User: The target is the HPr-rel-A system PqqD family peptide chaperone from Spartinivicinus.

Target sequence: MGTFTQQQDKAINWRLADLGQLLWADWGEDTVVFNGLSADTHLLNTMSLDVLLLLAKKPMSAEQLIMSLANQWQQPSEQIAKPISSLIHNLDCLGLIEPEFT

Starting binder: SRERKREIATFEYDQSEKAFNRNKGKVPEDSPLIIRFRELFSEVDSILSKKELSDSDLDSLKAKLLEMLHILQEIAAN

Predicted structure:
Amino acid sequence: MGTFTQQQDKAINWRLADLGQLLWADWGEDTVVFNGLSADTHLLNTMSLDVLLLLAKKPMSAEQLIMSLANQWQQPSEQIAKPISSLIHNLDCLGLIEPEFT
Amino acid sequence: SRERKREIATFEYDQSEKAFNRNKGKVPEDSPLIIRFRELFSEVDSILSKKELSDSDLDSLKAKLLEMLHILQEIAAN
């Protein structure tokens, strides 16, 4: 039972950042354009948009995101786990999502 | 699809509200930017409240949400 308390370091839920980030999608061209308030424009693919749409509903862990997207895209979770983990890292680096530690 | 576009518009609408509330204090409350943003926000809400959205409704949502983005960028720059 003591080992369960050591999981808090790695049980990261991701949430949408609330620092004035704006999302604008180019509907119908399979291209998502995100435009931050700092006038930076980011080109996001539809998988990035799906991650943001899921996190708009509630904070989720990487595992929860991978499982939800595997079902949505009809792909085995093991085939998308690494691409989704890389995508989460990129969205975090762009300031679009952030970890929820509390 | 039409339902996905509605979902995206709803997301942008919600994110725009959060960004507005965080940034609106950077300009006077009677600023044309504040007034125009609130007008657009109400119009988008009205469209999103409809049971079904036409192609014209979706085009209107896209244009209004883009104008709201530009307004927020101007507010944030003050």

All structures and binding effects here are computed estimates, untested by experiment.

The first candidate changes the binder's alanine 19 to serine, leucine 65 to asparagine and leucine 66 to lysine. Ala19 grazes target Gly20 and Leu22, Leu65 grazes target Trp27, and Leu66 rests on target Trp24. Which way does predicted binding move?

Reply: It stays about level, so the starting binder remains the reference. Ser19 grazes only target Gly20, and the other two lose steady contact, suggesting that these contacts contribute little here.

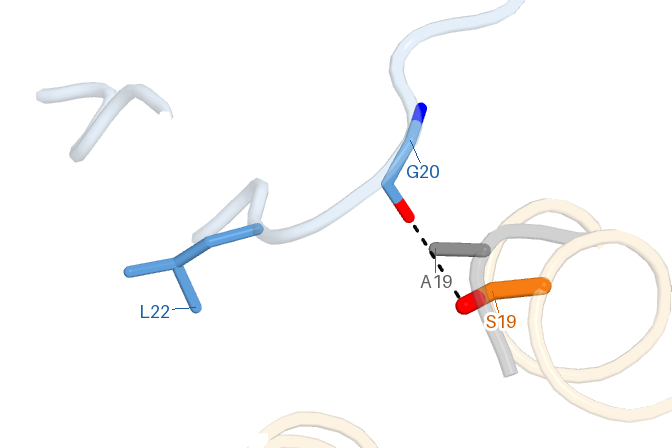
Alanine 19 to serine near target Gly20 and Leu22, with the old side chain gray, the new orange and target residues blue. Dashes in these pictures mark polar contacts in a single prediction; only those that persist from model to model count as bonds in the text.

User: Rate glutamate 7 to glutamine, arginine 22 to lysine and lysine 62 to tryptophan. Glu7 touches target Leu53, Arg22 pairs with target Asp18, and Lys62 meets target Asp26 and Trp27.

Reply: Most likely very harmful. No reliable complex emerges. Losing the Lys62 salt bridge could matter, but the changes cannot be separated.

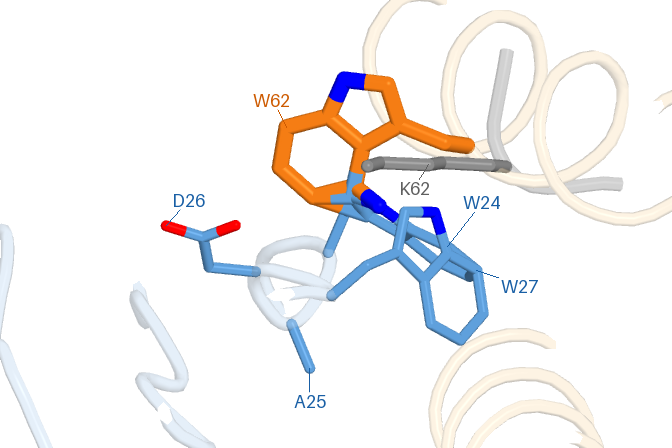
Lysine 62 to tryptophan near target Asp26 and Trp27.

User: Binder Glu12 touches target Trp24 and hydrogen-bonds to the target's Ala25 backbone, while Gln15 and Leu61 brush target Leu16 and Trp27, respectively. Do glutamate 12 to glutamine, glutamine 15 to glycine and leucine 61 to proline compromise predicted binding?

Reply: Yes, they do, and the binder's placement becomes uncertain. Glycine and proline may destabilize its first and third helices.

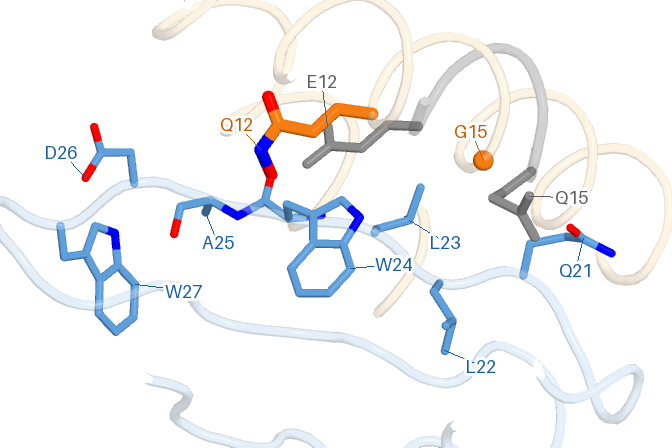
Glutamate 12 to glutamine and glutamine 15 to glycine near target Trp24 and Ala25.

User: Take phenylalanine 11 to glutamate, arginine 22 to glutamate and asparagine 23 to tyrosine. Phe11 contacts target Leu23, Leu53 and Ala56, Arg22 pairs with target Asp18, and Asn23 skims target Gly20. Can this out-bind the reference in the model?

Reply: No, it falls far short, with no dependable arrangement. Plausibly, one glutamate meets a greasy patch while the other repels target Asp18.

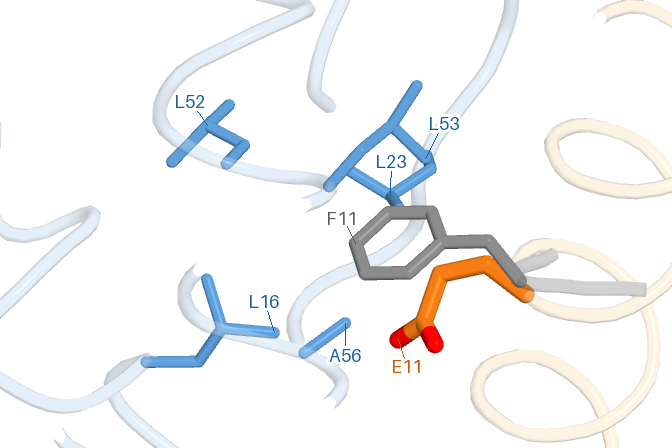
Phenylalanine 11 to glutamate near target Leu23, Leu53 and Ala56.

User: Is a candidate with glutamate 12 to asparagine, alanine 19 to tryptophan and arginine 22 to histidine predicted to bind better? The old residues meet target Trp24 and Ala25, Gly20 and Leu22, and Asp18, respectively.

Reply: Yes, and it becomes the reference. Asn12 preserves the glutamate's contacts, while His22 has no steady partner. Trp19 hydrogen-bonds to the target's Gly20 backbone and covers its Gln21, Leu22 and Leu37. That broader coverage may help, though no change is isolated.

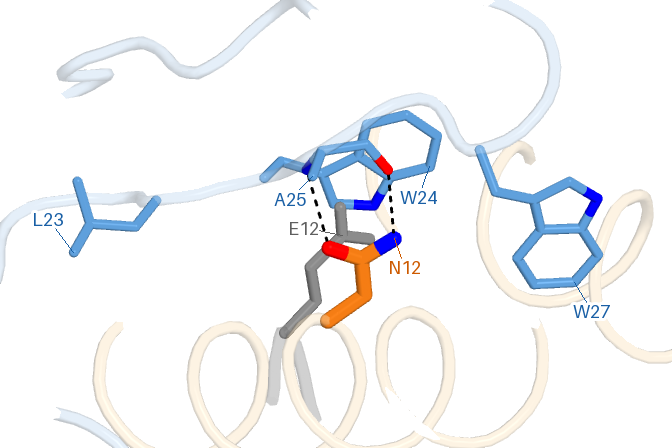
Glutamate 12 to asparagine near target Trp24 and Ala25.

User: Binder Arg4 pairs with target Asp50, Lys62 touches target Trp27, and Leu69 contacts target Leu22, Trp24 and Phe34. Where do arginine 4 to serine, lysine 62 to leucine and leucine 69 to isoleucine push predicted binding?

Reply: Sharply downward, leaving no trustworthy complex. Serine cannot replace the salt bridge, which may be part of the cause.

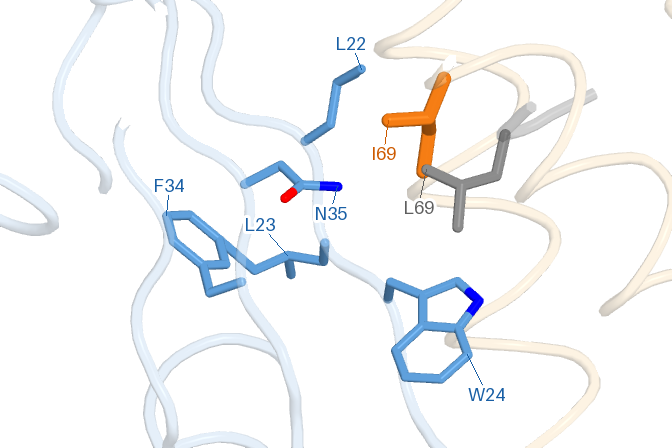
Leucine 69 to isoleucine near target Leu22, Trp24 and Phe34.

User: How would you rate arginine 4 to tryptophan alone, at that salt bridge with target Asp50?

Reply: Harmful, most likely. Trp4 lies against target Leu49 and hydrogen-bonds to target Asp50, but a neutral ring apparently cannot compensate for the lost charge pair.

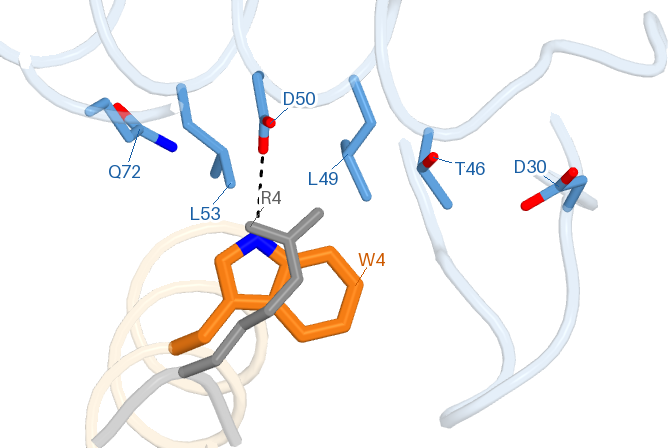
Arginine 4 to tryptophan near target Leu49 and Asp50.

User: Do asparagine 12 to aspartate, tryptophan 19 to phenylalanine and alanine 63 to serine compromise predicted binding? Asn12 holds target Trp24 and Ala25, Trp19 spans target Gly20 to Leu22 plus Leu37, and Ala63 has no steady contact.

Reply: No, they roughly match the reference, which stays. Asp12 keeps the contacts, Phe19 retains target Gln21 and Leu22, and Ser63 remains free. The tryptophan's hydrogen bond seems dispensable.

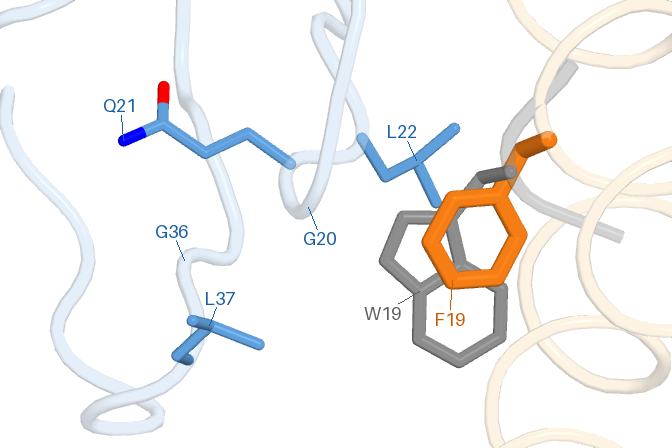
Tryptophan 19 to phenylalanine near target Gln21 and Leu22.

User: Can glutamate 7 to tyrosine, asparagine 23 to tryptophan and leucine 69 to phenylalanine beat the reference's modeled binding? Glu7 meets target Leu53 and Lys57, Asn23 has no steady partner, and Leu69 touches target Leu22, Trp24 and Phe34.

Reply: No, they fall well short. Tyr7 and Trp23 make no lasting contact, and Phe69 moves to target Val32 and Thr41. Losing the salt bridge to target Lys57 and the packing on target Trp24 may both hurt.

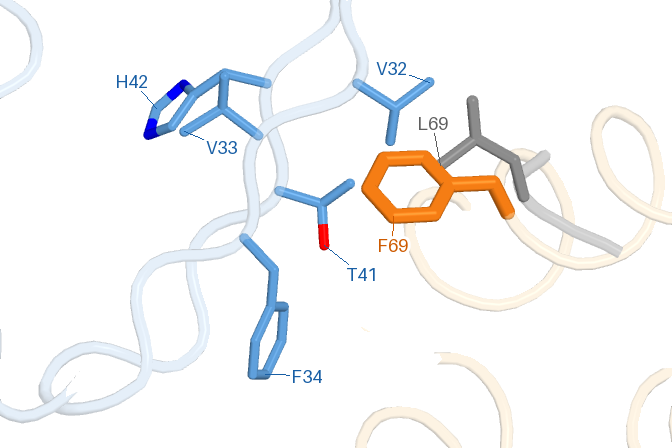
Leucine 69 to phenylalanine near target Val32 and Thr41, with the old binder overlaid on the new pose.

User: Consider asparagine 23 to glutamine, leucine 69 to histidine and leucine 72 to alanine. Asn23 is free, both leucines touch target Leu22, and Leu69 also reaches target Trp24 and Phe34. Is this predicted to bind better?

Reply: Yes, far better, making it the reference. Gln23 stays free, His69 rests on target Leu22 and Trp24, and Ala72 keeps target Leu22. Binder Phe11 gains target Leu52 and Asn12 packs against target Ala25, although Trp19 loses its hydrogen bond. Less bulk on the third helix perhaps lets the first settle better.

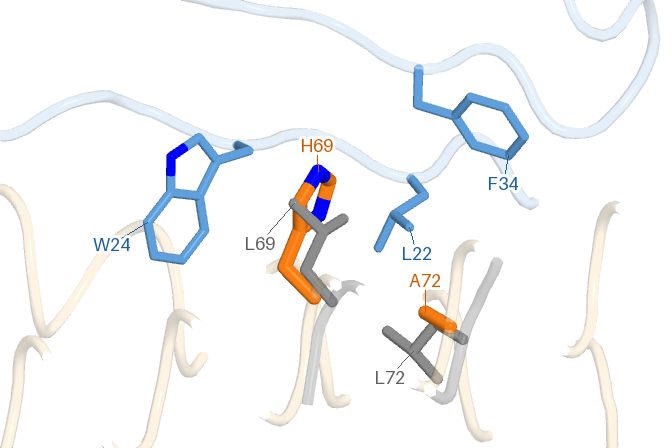
Leucine 69 to histidine and leucine 72 to alanine near target Leu22 and Trp24.

User: Which way do tryptophan 19 to valine, histidine 69 to methionine and histidine 70 to arginine move predicted binding? Trp19 and His69 share target Leu22, His69 also touches target Trp24, and His70 is free.

Reply: Steeply downward. Val19 touches target Gly20 to Leu22, Met69 keeps the histidine's partners, and Arg70 stays free. The explanation may lie elsewhere: binder Phe11 loses target Ala25 and Leu52.

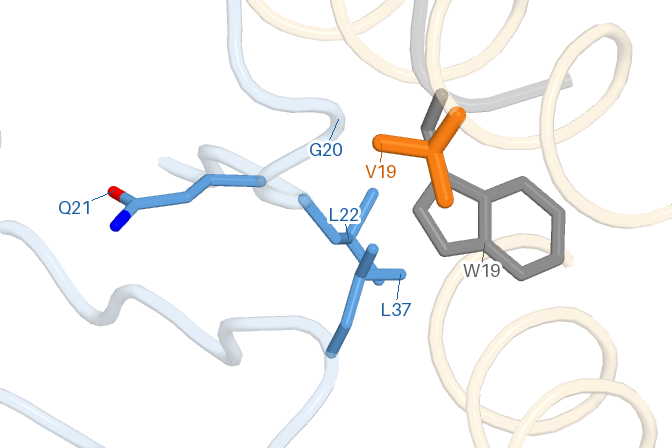
Tryptophan 19 to valine near target Gly20, Gln21 and Leu22.

User: Rate glutamate 7 to tryptophan, leucine 58 to alanine and leucine 65 to isoleucine. The old residues respectively pair with target Lys57, graze target Trp27 and contact target Trp24.

Reply: Most likely very damaging, with no convincing bound structure. The lost salt bridge or disturbed packing within the binder could be responsible.

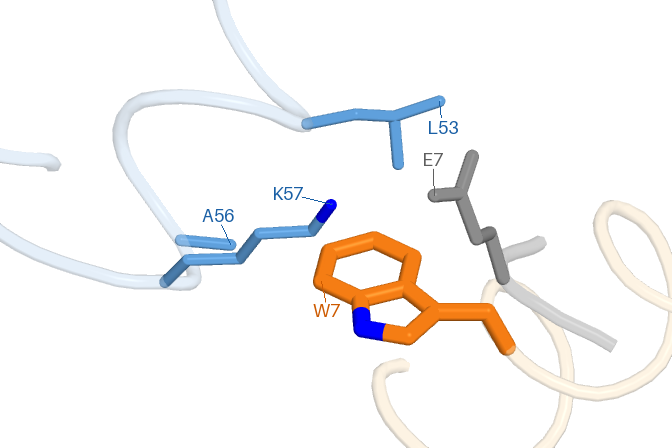
Glutamate 7 to tryptophan near target Leu53 and Lys57.

User: Binder Lys5 lies against target Trp27. Does lysine 5 to glutamine compromise predicted binding?

Reply: No, it improves it and becomes the reference. Gln5 keeps that packing and adds a backbone hydrogen bond with target Trp27, which binder Leu65 now also contacts. Both additions probably secure that tryptophan.

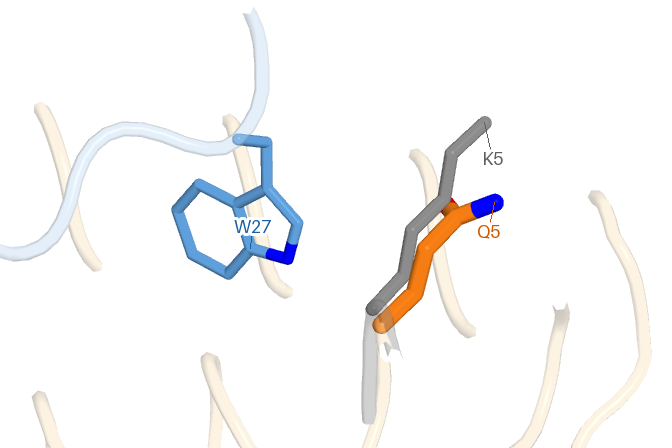
Lysine 5 to glutamine beside target Trp27.

User: Binder His22 now nestles against target Asp18, Leu19 and Gly20, hydrogen-bonding to Asp18 and to the backbone there and at Gly20. Can histidine 22 to lysine out-bind it in the model?

Reply: No, it falls far short. Lys22 makes only a salt bridge with target Asp18. This loop seems to prefer a compact, hydrogen-bonding ring over a flexible charge.

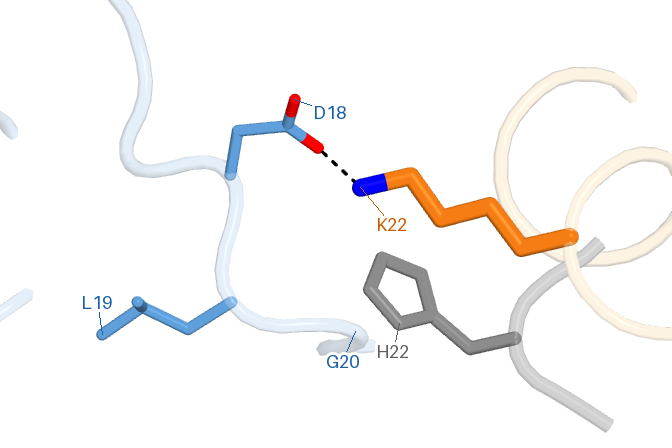
Histidine 22 to lysine near target Asp18, Leu19 and Gly20.

User: Are glutamine 5 to methionine, asparagine 12 to tyrosine and histidine 69 to glutamine predicted to bind better? The old residues hold target Trp27, Trp24 and Ala25, and Leu22 and Trp24, respectively.

Reply: No, much worse. Met5 still touches target Trp27, Tyr12 spreads over target Leu23 to Ala25 and Phe34, and Gln69 keeps only target Trp24. The backbone hydrogen bonds at binder positions 5 and 12 vanish, probably outweighing the added packing.

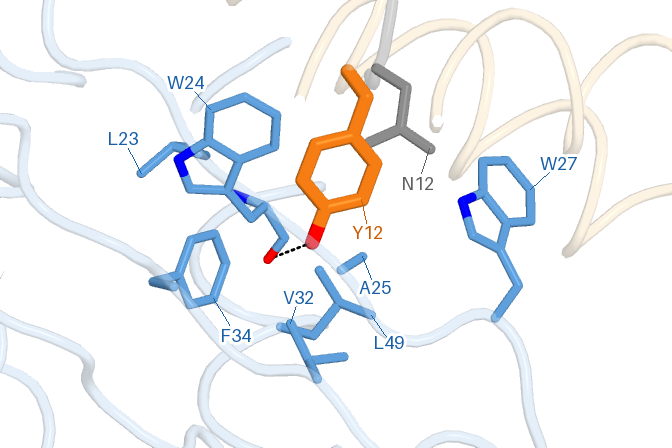
Asparagine 12 to tyrosine near target Trp24, Ala25 and Phe34.

User: Binder Arg4 pairs with target Asp30 and Asp50, Gln5 holds target Trp27, and Phe11 contacts target Ala25, Leu52 and Leu53. Where do arginine 4 to glutamine, glutamine 5 to arginine and phenylalanine 11 to methionine send predicted binding?

Reply: Far downward. Met11 reaches target Leu16, Leu23, Leu52, Leu53 and Ala56, but Gln4 forms no salt bridges, and Arg5 meets target Trp27 without the hydrogen bond. Those polar losses may dominate.

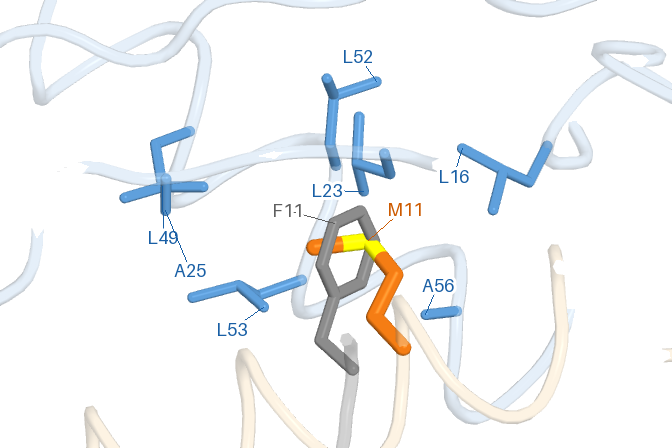
Phenylalanine 11 to methionine near target Leu23, Leu52 and Leu53.

User: Rate phenylalanine 11 to histidine, tryptophan 19 to phenylalanine and histidine 69 to leucine. Phe11 sits on target Ala25, Leu52 and Leu53, the other two share target Leu22, and His69 also meets target Trp24.

Reply: Very harmful, most likely. The binder shifts: His11 hydrogen-bonds to the target's Gln21 backbone and touches its Leu23 and Leu53, while Phe19 and Leu69 move onto target Phe34. A more polar ring at 11 may anchor poorly.

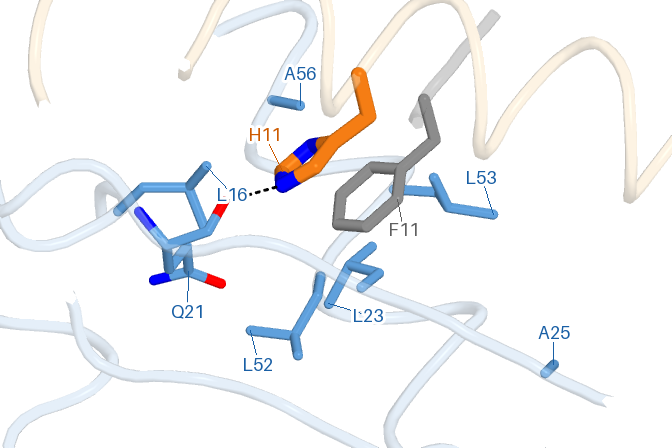
Phenylalanine 11 to histidine near target Gln21, Leu23 and Leu53.

User: Do isoleucine 8 to methionine, phenylalanine 11 to lysine and leucine 66 to phenylalanine compromise predicted binding? Ile8 touches target Ala25, Trp27 and Leu49, Phe11 sits on its nonpolar patch, and Leu66 meets target Trp24.

Reply: Yes, severely, and no placement is credible. Putting lysine's charge among target leucines is one possible cause.

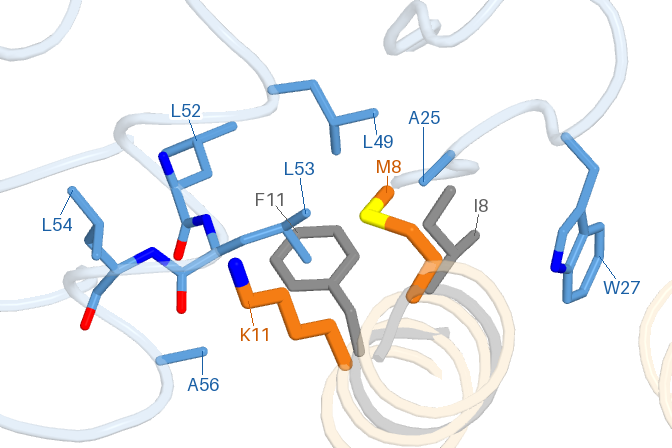
Isoleucine 8 to methionine and phenylalanine 11 to lysine near target Leu49 and Leu53, overlaid on the earlier design's pose.

User: Can phenylalanine 11 to aspartate alone, at target Ala25, Leu52 and Leu53, out-bind the reference in the model?

Reply: No, it falls far short, without a reliable complex. Aspartate presumably sacrifices the ring's packing and brings charge to a water-avoiding surface.

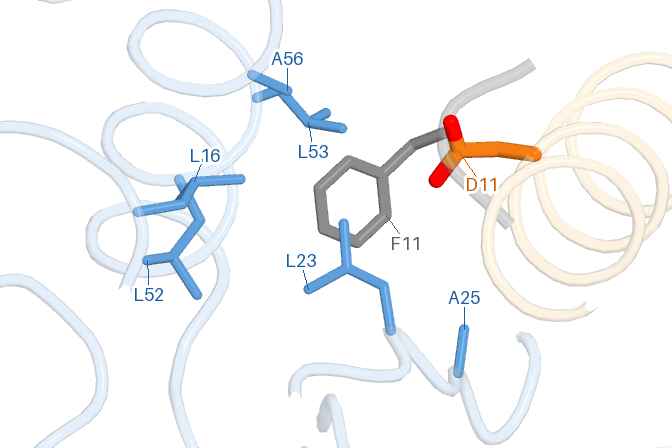
Phenylalanine 11 to aspartate near target Ala25, Leu52 and Leu53.

User: Which design is best overall, and what does this target want?

Reply: The candidate that introduces Gln5, predicted to bind far better than the start: SRERQREIATFNYDQSEKWFNHQKGKVPEDSPLIIRFRELFSEVDSILSKKELSDSDLDSLKAKLLEMHHIAQEIAAN

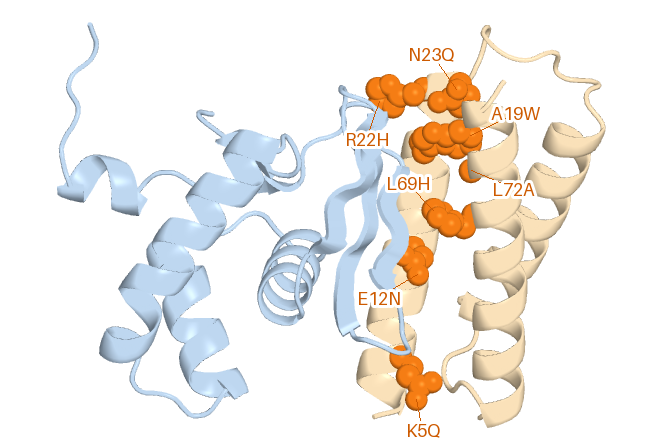
The final complex, with the target pale blue, the binder pale orange and changed side chains as orange spheres.

The predictions favor a nonpolar center on the binder's first helix, with Phe11 against target Ala25, Leu52 and Leu53, and Ile8 against target Ala25, Trp27 and Leu49. Around it, they favor Arg4 pairing with target Asp30 and Asp50, Gln5 hydrogen-bonding with target Trp27, and His22 fitting the target's Asp18 loop.

Support is less direct, coming from combined changes, for Glu7 opposite target Lys57, a short polar residue at 12 bonding to the target's Ala25 backbone, an aromatic at 19, and His69 with Ala72 over target Leu22.

The predictions argue against charge at binder position 11, lysine at 22, losing the positive charge at 4, and probably helix breakers or trading backbone hydrogen bonds for bulk.